Student: The target is a HigB family toxin of a type II toxin-antitoxin system from Planctomycetota: MRVISKWRLREFWVSRKNDAASSQRSLSAWYKLAENAAWNNFGALRQTFGSADQVGNCVVFDVGNNRFRLIGRINYVKGILYVLRVMDHREYDKKHWVDDCGCHQPPPKKPAHTKKAPGNDAPATRRRK

The starting design is a 63-residue minibinder: NITIDDILDAIDKAVTKTIDKYQKEIKKSKKLDKLKWDLLDEFSEIMKKIKKLLKELGFKEEQ

Here is the predicted structure of the unmutated complex.
């Protein structure tokens, strides 16, 4: 996938006061896996990132063993992953990202929608950390 | 030494930060929001071509 953008990851880990180096390693590992992947749908994405959740238009990634949440939007047809936000679990639990990233809006009908994702049953606003 | 990744990241930063500045106004219109995503998708296709050109010119991909 073309991942847009690496600078958002760097901005996040540079901002970390106590764990910048470990944050960089975790986010760089995530970036490398996503960059080298070619997902046709959310099911294929979950083969790479088994803890990923679909929330409306967004995919929520668990990065750094539950330390961070990365909010992405994906164009599967063009092979693009947009990084919308990176947060620690504290900011994630506030749920501001759902509206700010436009996640909870019903997605328009897309050709890549082939199955119900877990995100349909468990929106981030209801139960996710 | 400047790498391909450095060049692409700088361009990505310039484009995405500019959009962030106007995101509040863009979100007020579904038509503008759709146009933003369509243009970002096309921009991303152009960036793939730029990457190929930089490789052909002998730039290093990463350090």
């Amino acid at each position: 996938m073309r991942v847009i953008s690496k600078w958002r990851l760097r901005e996040f880990w540079v901002s970390r006061k106590n764990d910048a180096a470990s944050s960089q390693r975790s986010l760089s590992a995530w970036y490398k896996l996503a960059e080298n992947a070619a997902w046709n749908n959310f099911g294929a994405l979950r083969q790479t990132f088994g803890s990923a959740d679909q929330v409306g238009n967004c995919v929520v990634f668990d990065v750094g063993n539950n330390r961070f949440r990365l909010i992405g939007r994906i164009n599967y047809v063009k092979g693009i992953l947009y990084v919308l936000r990176v947060m620690d679990h504290r900011e994630y639990d506030k749920k501001h990202w759902v509206d700010d990233c436009g996640c909870h809006q019903p997605p328009p009908k897309k050709p890549a929608h082939t199955k119900k994702a877990p995100g349909n049953d468990a929106p981030a606003t209801r139960r996710r950390k | 030494n400047i790498t391909i990744d450095d060049i692409l990241d700088a361009i990505d930063k310039a484009v995405t930060k500019t959009i962030d500045k106007y995101q509040k106004e863009i979100k007020k219109s579904k038509k503008l929001d759709k146009l933003k995503w369509d243009l970002l998708d096309e921009f991303s296709e152009i960036m793939k071509k730029i990457k190929k050109l930089l490789k052909e010119l002998g730039f290093k991909e990463e350090q």

How does it sit?

Tutor: On binder helix 1, D5, D9, D12 and D20 form salt bridges with target K6, R10, R2 and R8, while K13, T16 and K17 meet target W7. Helix 2 lays W37, L40 and D41 against target Y82 and its neighbours. These structures and all changes in binding are computed predictions, not measurements.

Student: Each step edits the template, the best binder so far, so edited residues are the binder's and their partners the target's. What about D20F/E42M/S44L? D20 pairs with R8, E42 with K78, and S44 touches I80.

Tutor: Predicted affinity decreases sharply, and the starting design remains the template. No reliable pose emerges, so blaming the two removed salt bridges is only a guess.

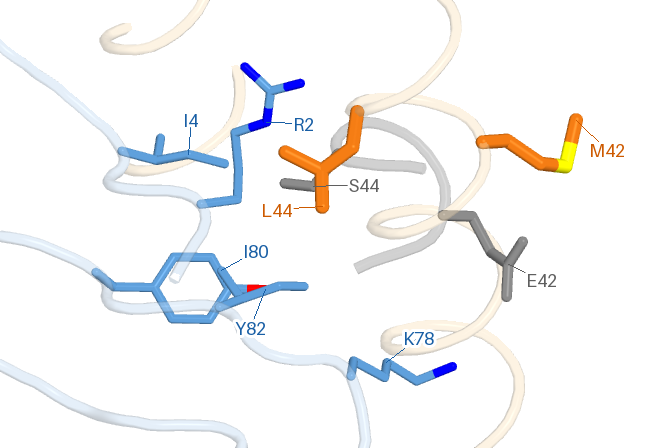
Binder edits S44L and E42M near target K78 and I80, with old side chains gray, new ones orange and target residues blue. These views use one predicted model apiece and draw its polar contacts as dashes; the description keeps to bonds found in a majority of the models.

Student: And L40I/D41E/E45S, on helix 2? L40 and D41 hydrogen-bond to Y82, D41 also to N75, and E45 grazes K78 and I80.

Tutor: Predicted affinity increases, making this the template. I40 rests against Y82, E41 keeps the N75 bond, and S45 has no lasting partner. Binder I19 also reaches Y82. Added nonpolar contact may outweigh the lost hydrogen bonds to Y82, but no single edit can take credit.

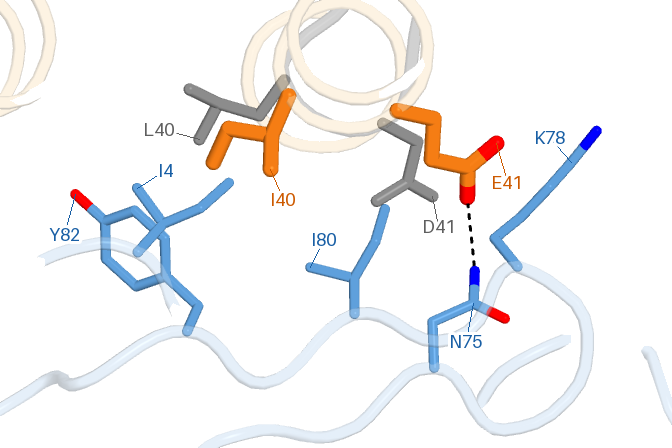
D41E and L40I beside target N75, K78, I80 and Y82.

Student: What does T16D/Q23Y/K27I do on helix 1? T16 touches S5 and W7, Q23 is free, and K27 bonds to the D99 backbone.

Tutor: It is predicted to destabilize the complex greatly. D16 pairs with R8, Y23 reaches L84 and C101, and I27 meets G102, but the binder shifts and loses contacts with target R2 and I4. A charge beside the W7 ring may be unwelcome.

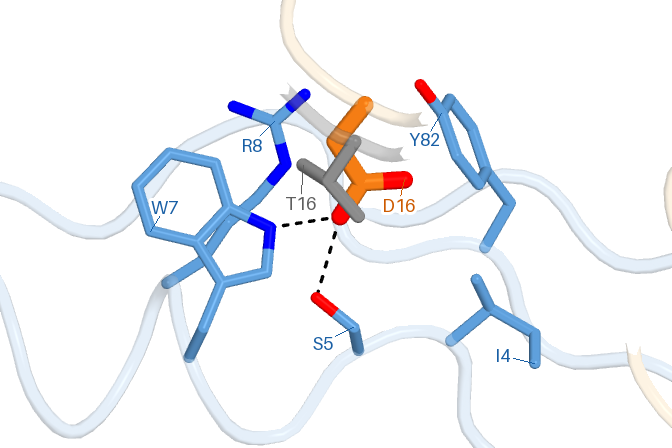
T16D among target S5, W7 and R8.

Student: How about D5E/I19L/Q23Y? Of these, only I19 has a steady partner, Y82.

Tutor: The modelled interaction gets weaker. E5 pairs with K6 and Y23 bonds to the D100 backbone, while L19 hardly reaches Y82. Looser packing there could be the cost.

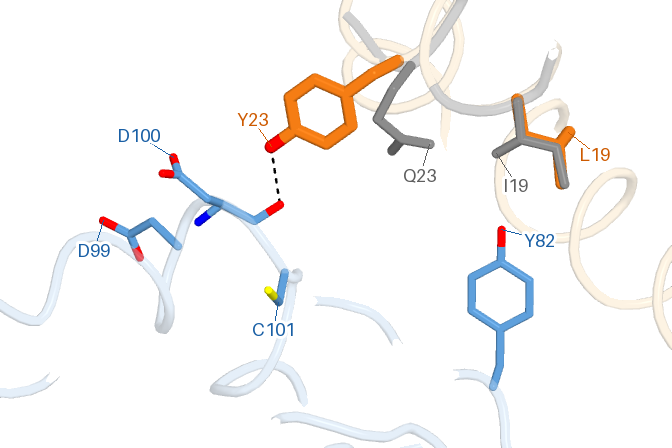
Q23Y and I19L near target Y82 and D100.

Student: And K13R/I40V/E41P? K13 lies against W7, I40 against Y82, and E41 meets N75, K78 and I80.

Tutor: This design is predicted to bind far more weakly and cannot be placed with confidence. Proline lacks the backbone NH that a helix needs, so it may distort helix 2.

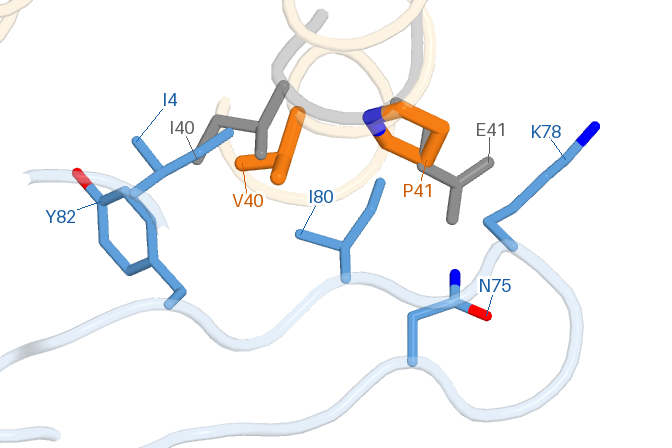
E41P and I40V near target N75, K78, I80 and Y82.

Student: What of K17G/E41R/F43Y? K17 touches W7, E41 bonds to N75, and F43 touches I4.

Tutor: Predicted affinity decreases steeply. G17 and Y43 lose their partners, R41 only skims K78 and I80, and the pose moves. Arginine probably repels K78, and flexible glycine may loosen helix 1.

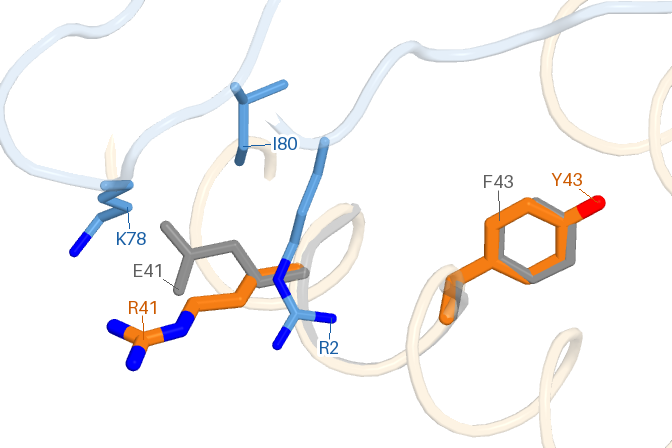
E41R and F43Y near target R2, K78 and I80, with the old binder laid onto the new pose.

Student: And D9Y/E41Q/F43D? D9 pairs with R10, while E41 and F43 still meet N75 and I4.

Tutor: The modelled interaction gets much weaker. Y9 lies along K6, W7 and R10, Q41 bonds to K78, and D43 pairs with R2. These apparently cannot replace the R10 salt bridge and the nonpolar contact with I4.

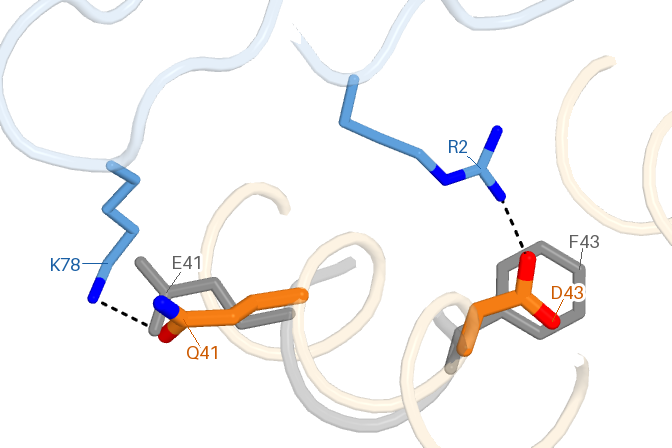
E41Q and F43D near target R2 and K78, with the old binder overlaid on the new pose.

Student: What happens with Q23Y/K27I/K36F? Q23 and K36 lack steady partners, and K27 bonds to the D99 backbone.

Tutor: It is predicted to bind more tightly and becomes the template. In a shifted pose, Y23 hydrogen-bonds to R73 and covers Y82 and L84, I27 meets G102 and Q105, and F36 joins Y82. The rings plausibly bury this nonpolar patch. Since Q23Y/K27I fares badly alongside T16D, the difference lies in keeping T16, adding F36, or both.

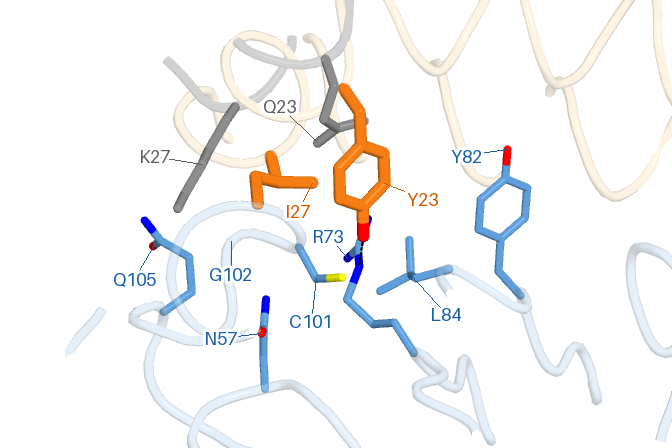
K27I and Q23Y near target R73, Y82, L84, G102 and Q105, with the old binder overlaid on the new pose.

Student: From there, Y23M/D33Y/F36Y? Y23 and F36 share Y82, and D33 pairs with R73.

Tutor: Predicted affinity decreases. M23 and Y36 still touch Y82, and Y33 leans on R73 and P107. However, R73 loses both a hydrogen bond and a salt bridge, which packing may not repay.

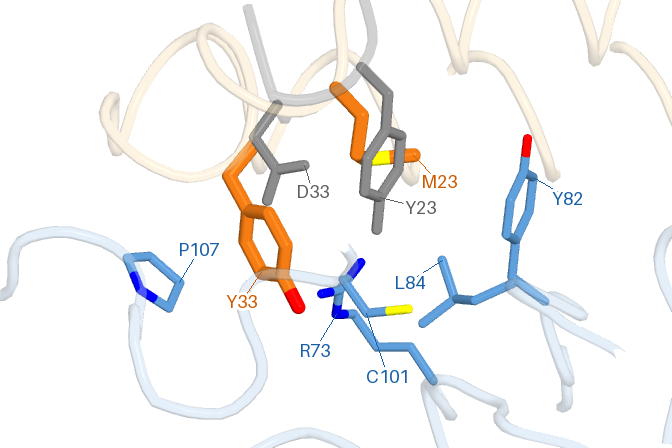
Y23M and D33Y near target R73, Y82 and P107.

Student: And Y23W/D33E/W37Q? Y23 and D33 hold R73, while W37 spans R73, I74, N75, K78, I80 and Y82.

Tutor: This step is predicted to destabilize the complex severely. E33 keeps the salt bridge and W23 adds C101, but Q37 reaches only N75, K78 and Y82. Losing the broad ring at 37 is the likeliest cause.

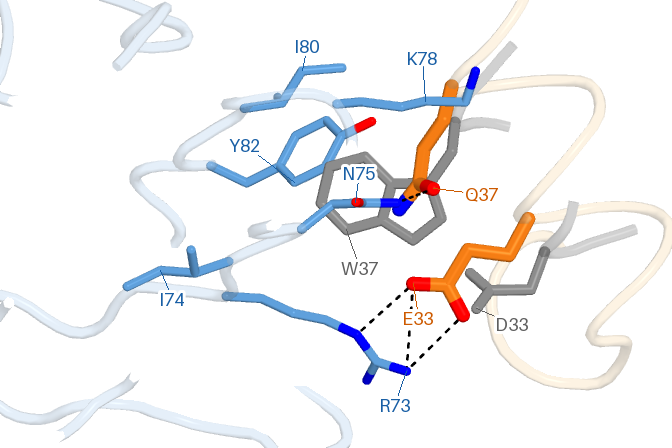
W37Q and D33E against target R73, N75, K78 and Y82.

Student: What about D6L/D9N/F36M? Both aspartates pair with R10, D9 also touches W7, and F36 touches Y82.

Tutor: The modelled interaction gets weaker. L6 is free, N9 merely brushes W7 and R10, and M36 leaves Y82. Removing the charges that complement R10 probably contributes, as may losing the ring.

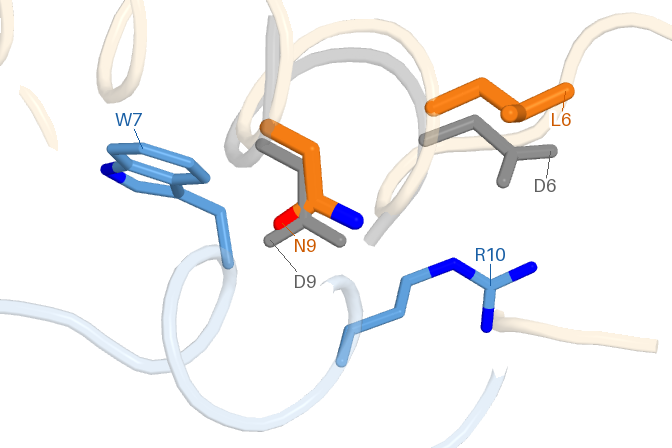
D9N and D6L beside target W7 and R10.

Student: And T16V/K24R/I27T? T16 hydrogen-bonds to W7, K24 pairs with D99, and I27 meets G102 and Q105.

Tutor: Predicted affinity is about unchanged, so the template stays. V16 rests on W7, R24 keeps the salt bridge, and T27 makes only glancing contact. The hydrogen bond at 16 seems dispensable.

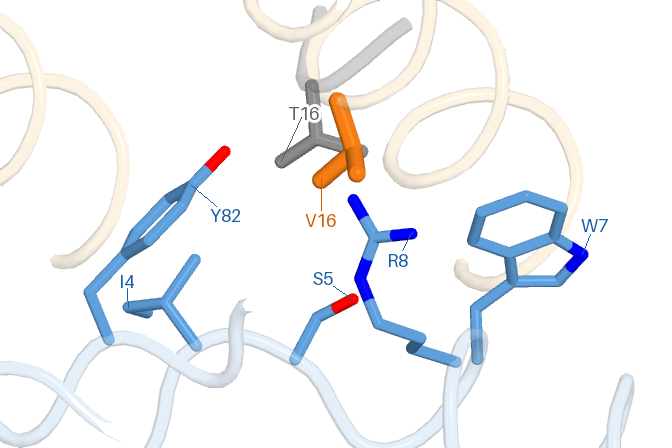
T16V near target W7 and Y82.

Student: How does I27R/F36K/E41G fare? I27 touches G102 and Q105, F36 touches Y82, and E41 now pairs with K78.

Tutor: It is predicted to bind much more weakly. R27 gains hydrogen bonds to D99, D100 and Q105, but K36 puts positive charge beside R73, and G41 cannot pair with K78. Both changes plausibly suit this basic surface poorly.

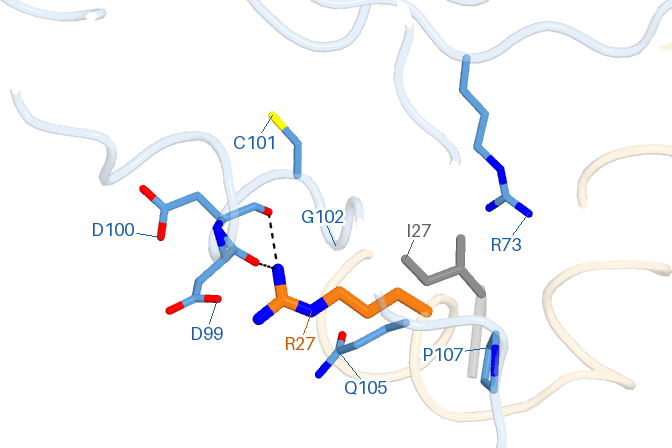
I27R among target D99, D100, G102 and Q105.

Student: And K28E/D33P/E41R? K28 grazes Q105, D33 pairs with R73, and E41 with K78.

Tutor: Predicted affinity decreases greatly. E28 and P33 have no steady partners, and R41 faces the like charge of K78. The two lost salt bridges probably matter, and proline may also strain the helix.

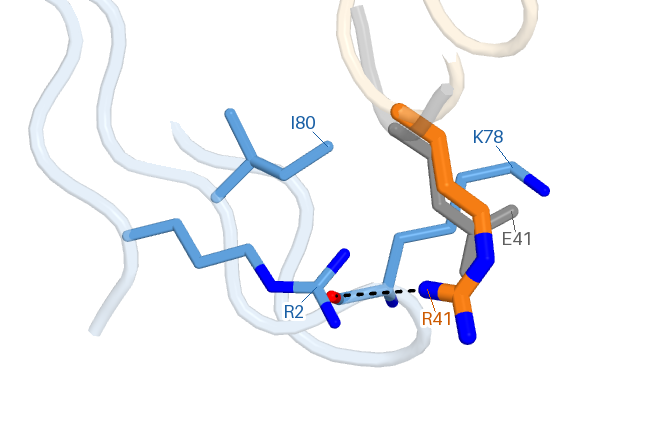
E41R near target R2, K78 and I80.

Student: What of T16S/D20M/K48S? T16 bonds to W7, D20 pairs with R8, and K48 sits near R2.

Tutor: The modelled interaction holds roughly level, and the template is kept. S16 bonds to R8, M20 reaches L84, and S48 is free. New contacts and less repulsion from R2 may offset the lost salt bridge.

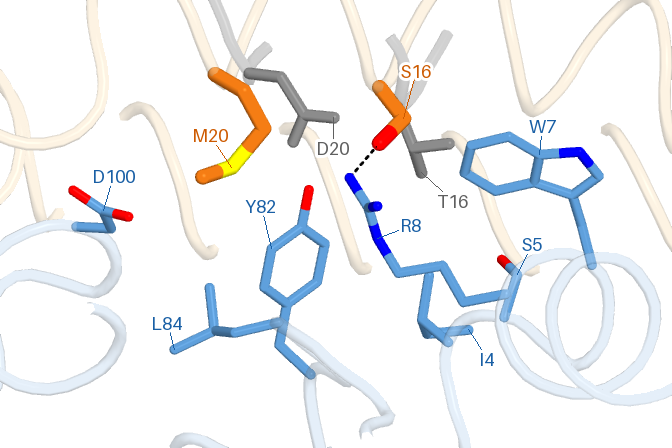
T16S and D20M near target W7, R8 and L84.

Student: And I19D/I27N/E41Q? I19 brushes Y82, I27 meets G102 and Q105, and E41 pairs with K78.

Tutor: These edits are predicted to destabilize the complex strongly. D19 has no partner, N27 bonds to R73, C101 and G102, and Q41 holds K78 without a salt bridge. Binder Y23 also loses its bond to R73. The new polar contacts seem poor substitutes for the old ones.

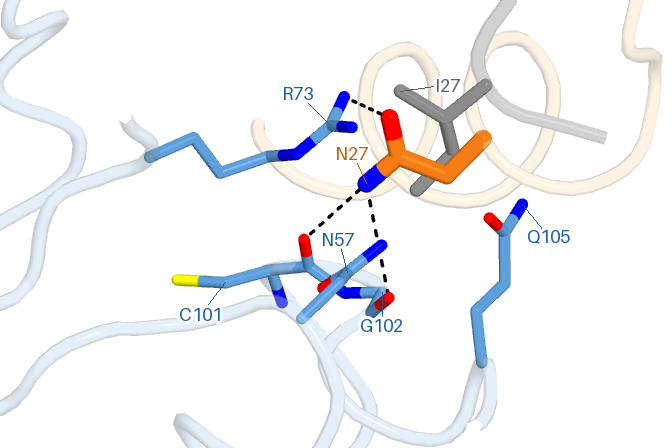
I27N beside target R73, C101 and G102.

Student: What about W37Y/K48Q/E62N? W37 covers the patch around I80 and Y82, K48 is near R2, and loop residue E62 skims K6.

Tutor: The modelled interaction gets far weaker. Q48 and N62 are free, while Y37 keeps most of the patch, apart from Y82, and hydrogen-bonds to R73 and I74. The contacts hardly explain so large a drop, though tryptophan's larger ring may fit better.

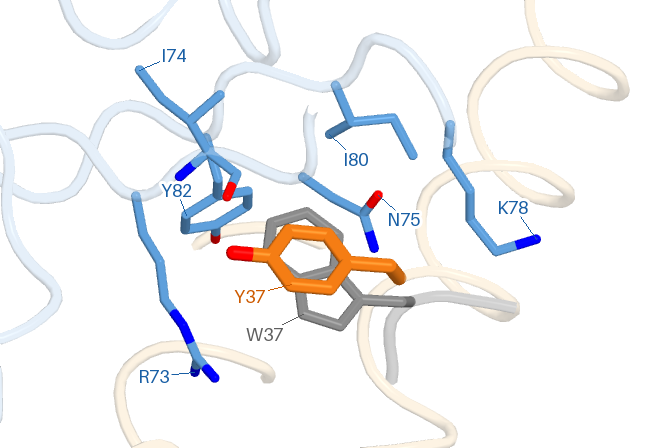
W37Y against target R73, I74, I80 and Y82.

Student: And K17E/D20E/F43L? K17 lies on W7, D20 pairs with R8, and F43 now only grazes I4.

Tutor: Predicted affinity scarcely moves, so the template stands. E20 keeps R8 and adds a bond to Y82, perhaps balancing E17's fainter contact with W7 and L43's loss of I4.

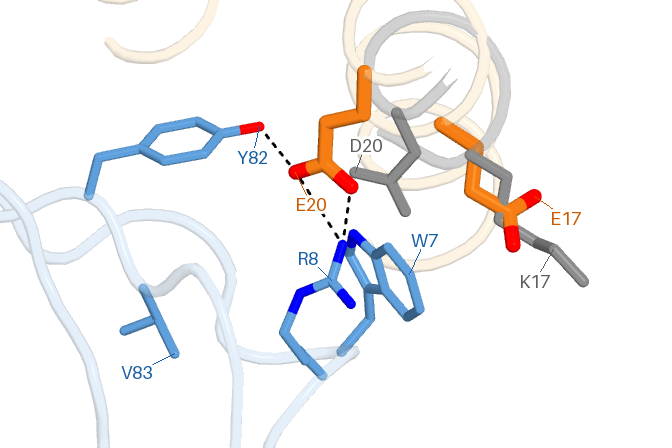
D20E and K17E near target W7, R8 and Y82.

Student: Which design comes out best?

Tutor: The one carrying L40I/D41E/E45S and Q23Y/K27I/K36F, predicted to bind far more tightly than the start: NITIDDILDAIDKAVTKTIDKYYKEIIKSKKLDKLFWDLIEEFSSIMKKIKKLLKELGFKEEQ

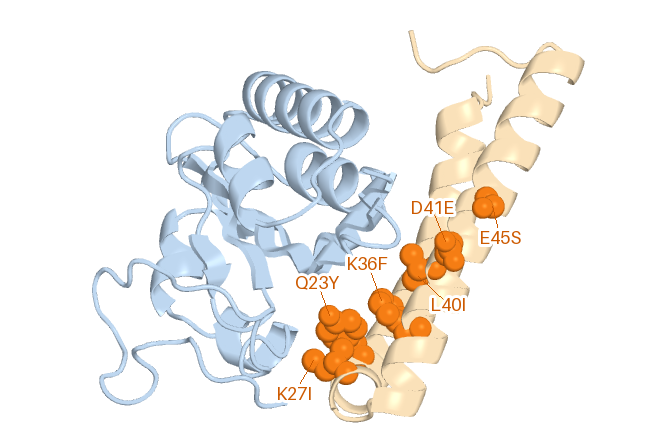
The final complex, with the target pale blue, the binder pale orange and side chains that differ from the start as orange spheres.

Student: So what does this target want from a binder?

Tutor: The predictions favor a nonpolar cluster around target Y82: tryptophan at binder position 37, aromatic rings at 23 and 36, and isoleucine at 40. Around it they favor acids facing the target's basic residues, with 6 and 9 at R10, 33 at R73, and 41 at K78. Helix 1 should also cover target W7, with a small uncharged residue at 16.

Because the edits come in groups, each preference is an inference. Binder positions 20, 24 and 48 appear to allow some variation. The predictions argue against shrinking W37, giving up the acid at 41, placing positive charge beside target R73 or K78, and putting proline or glycine into the contacting helices.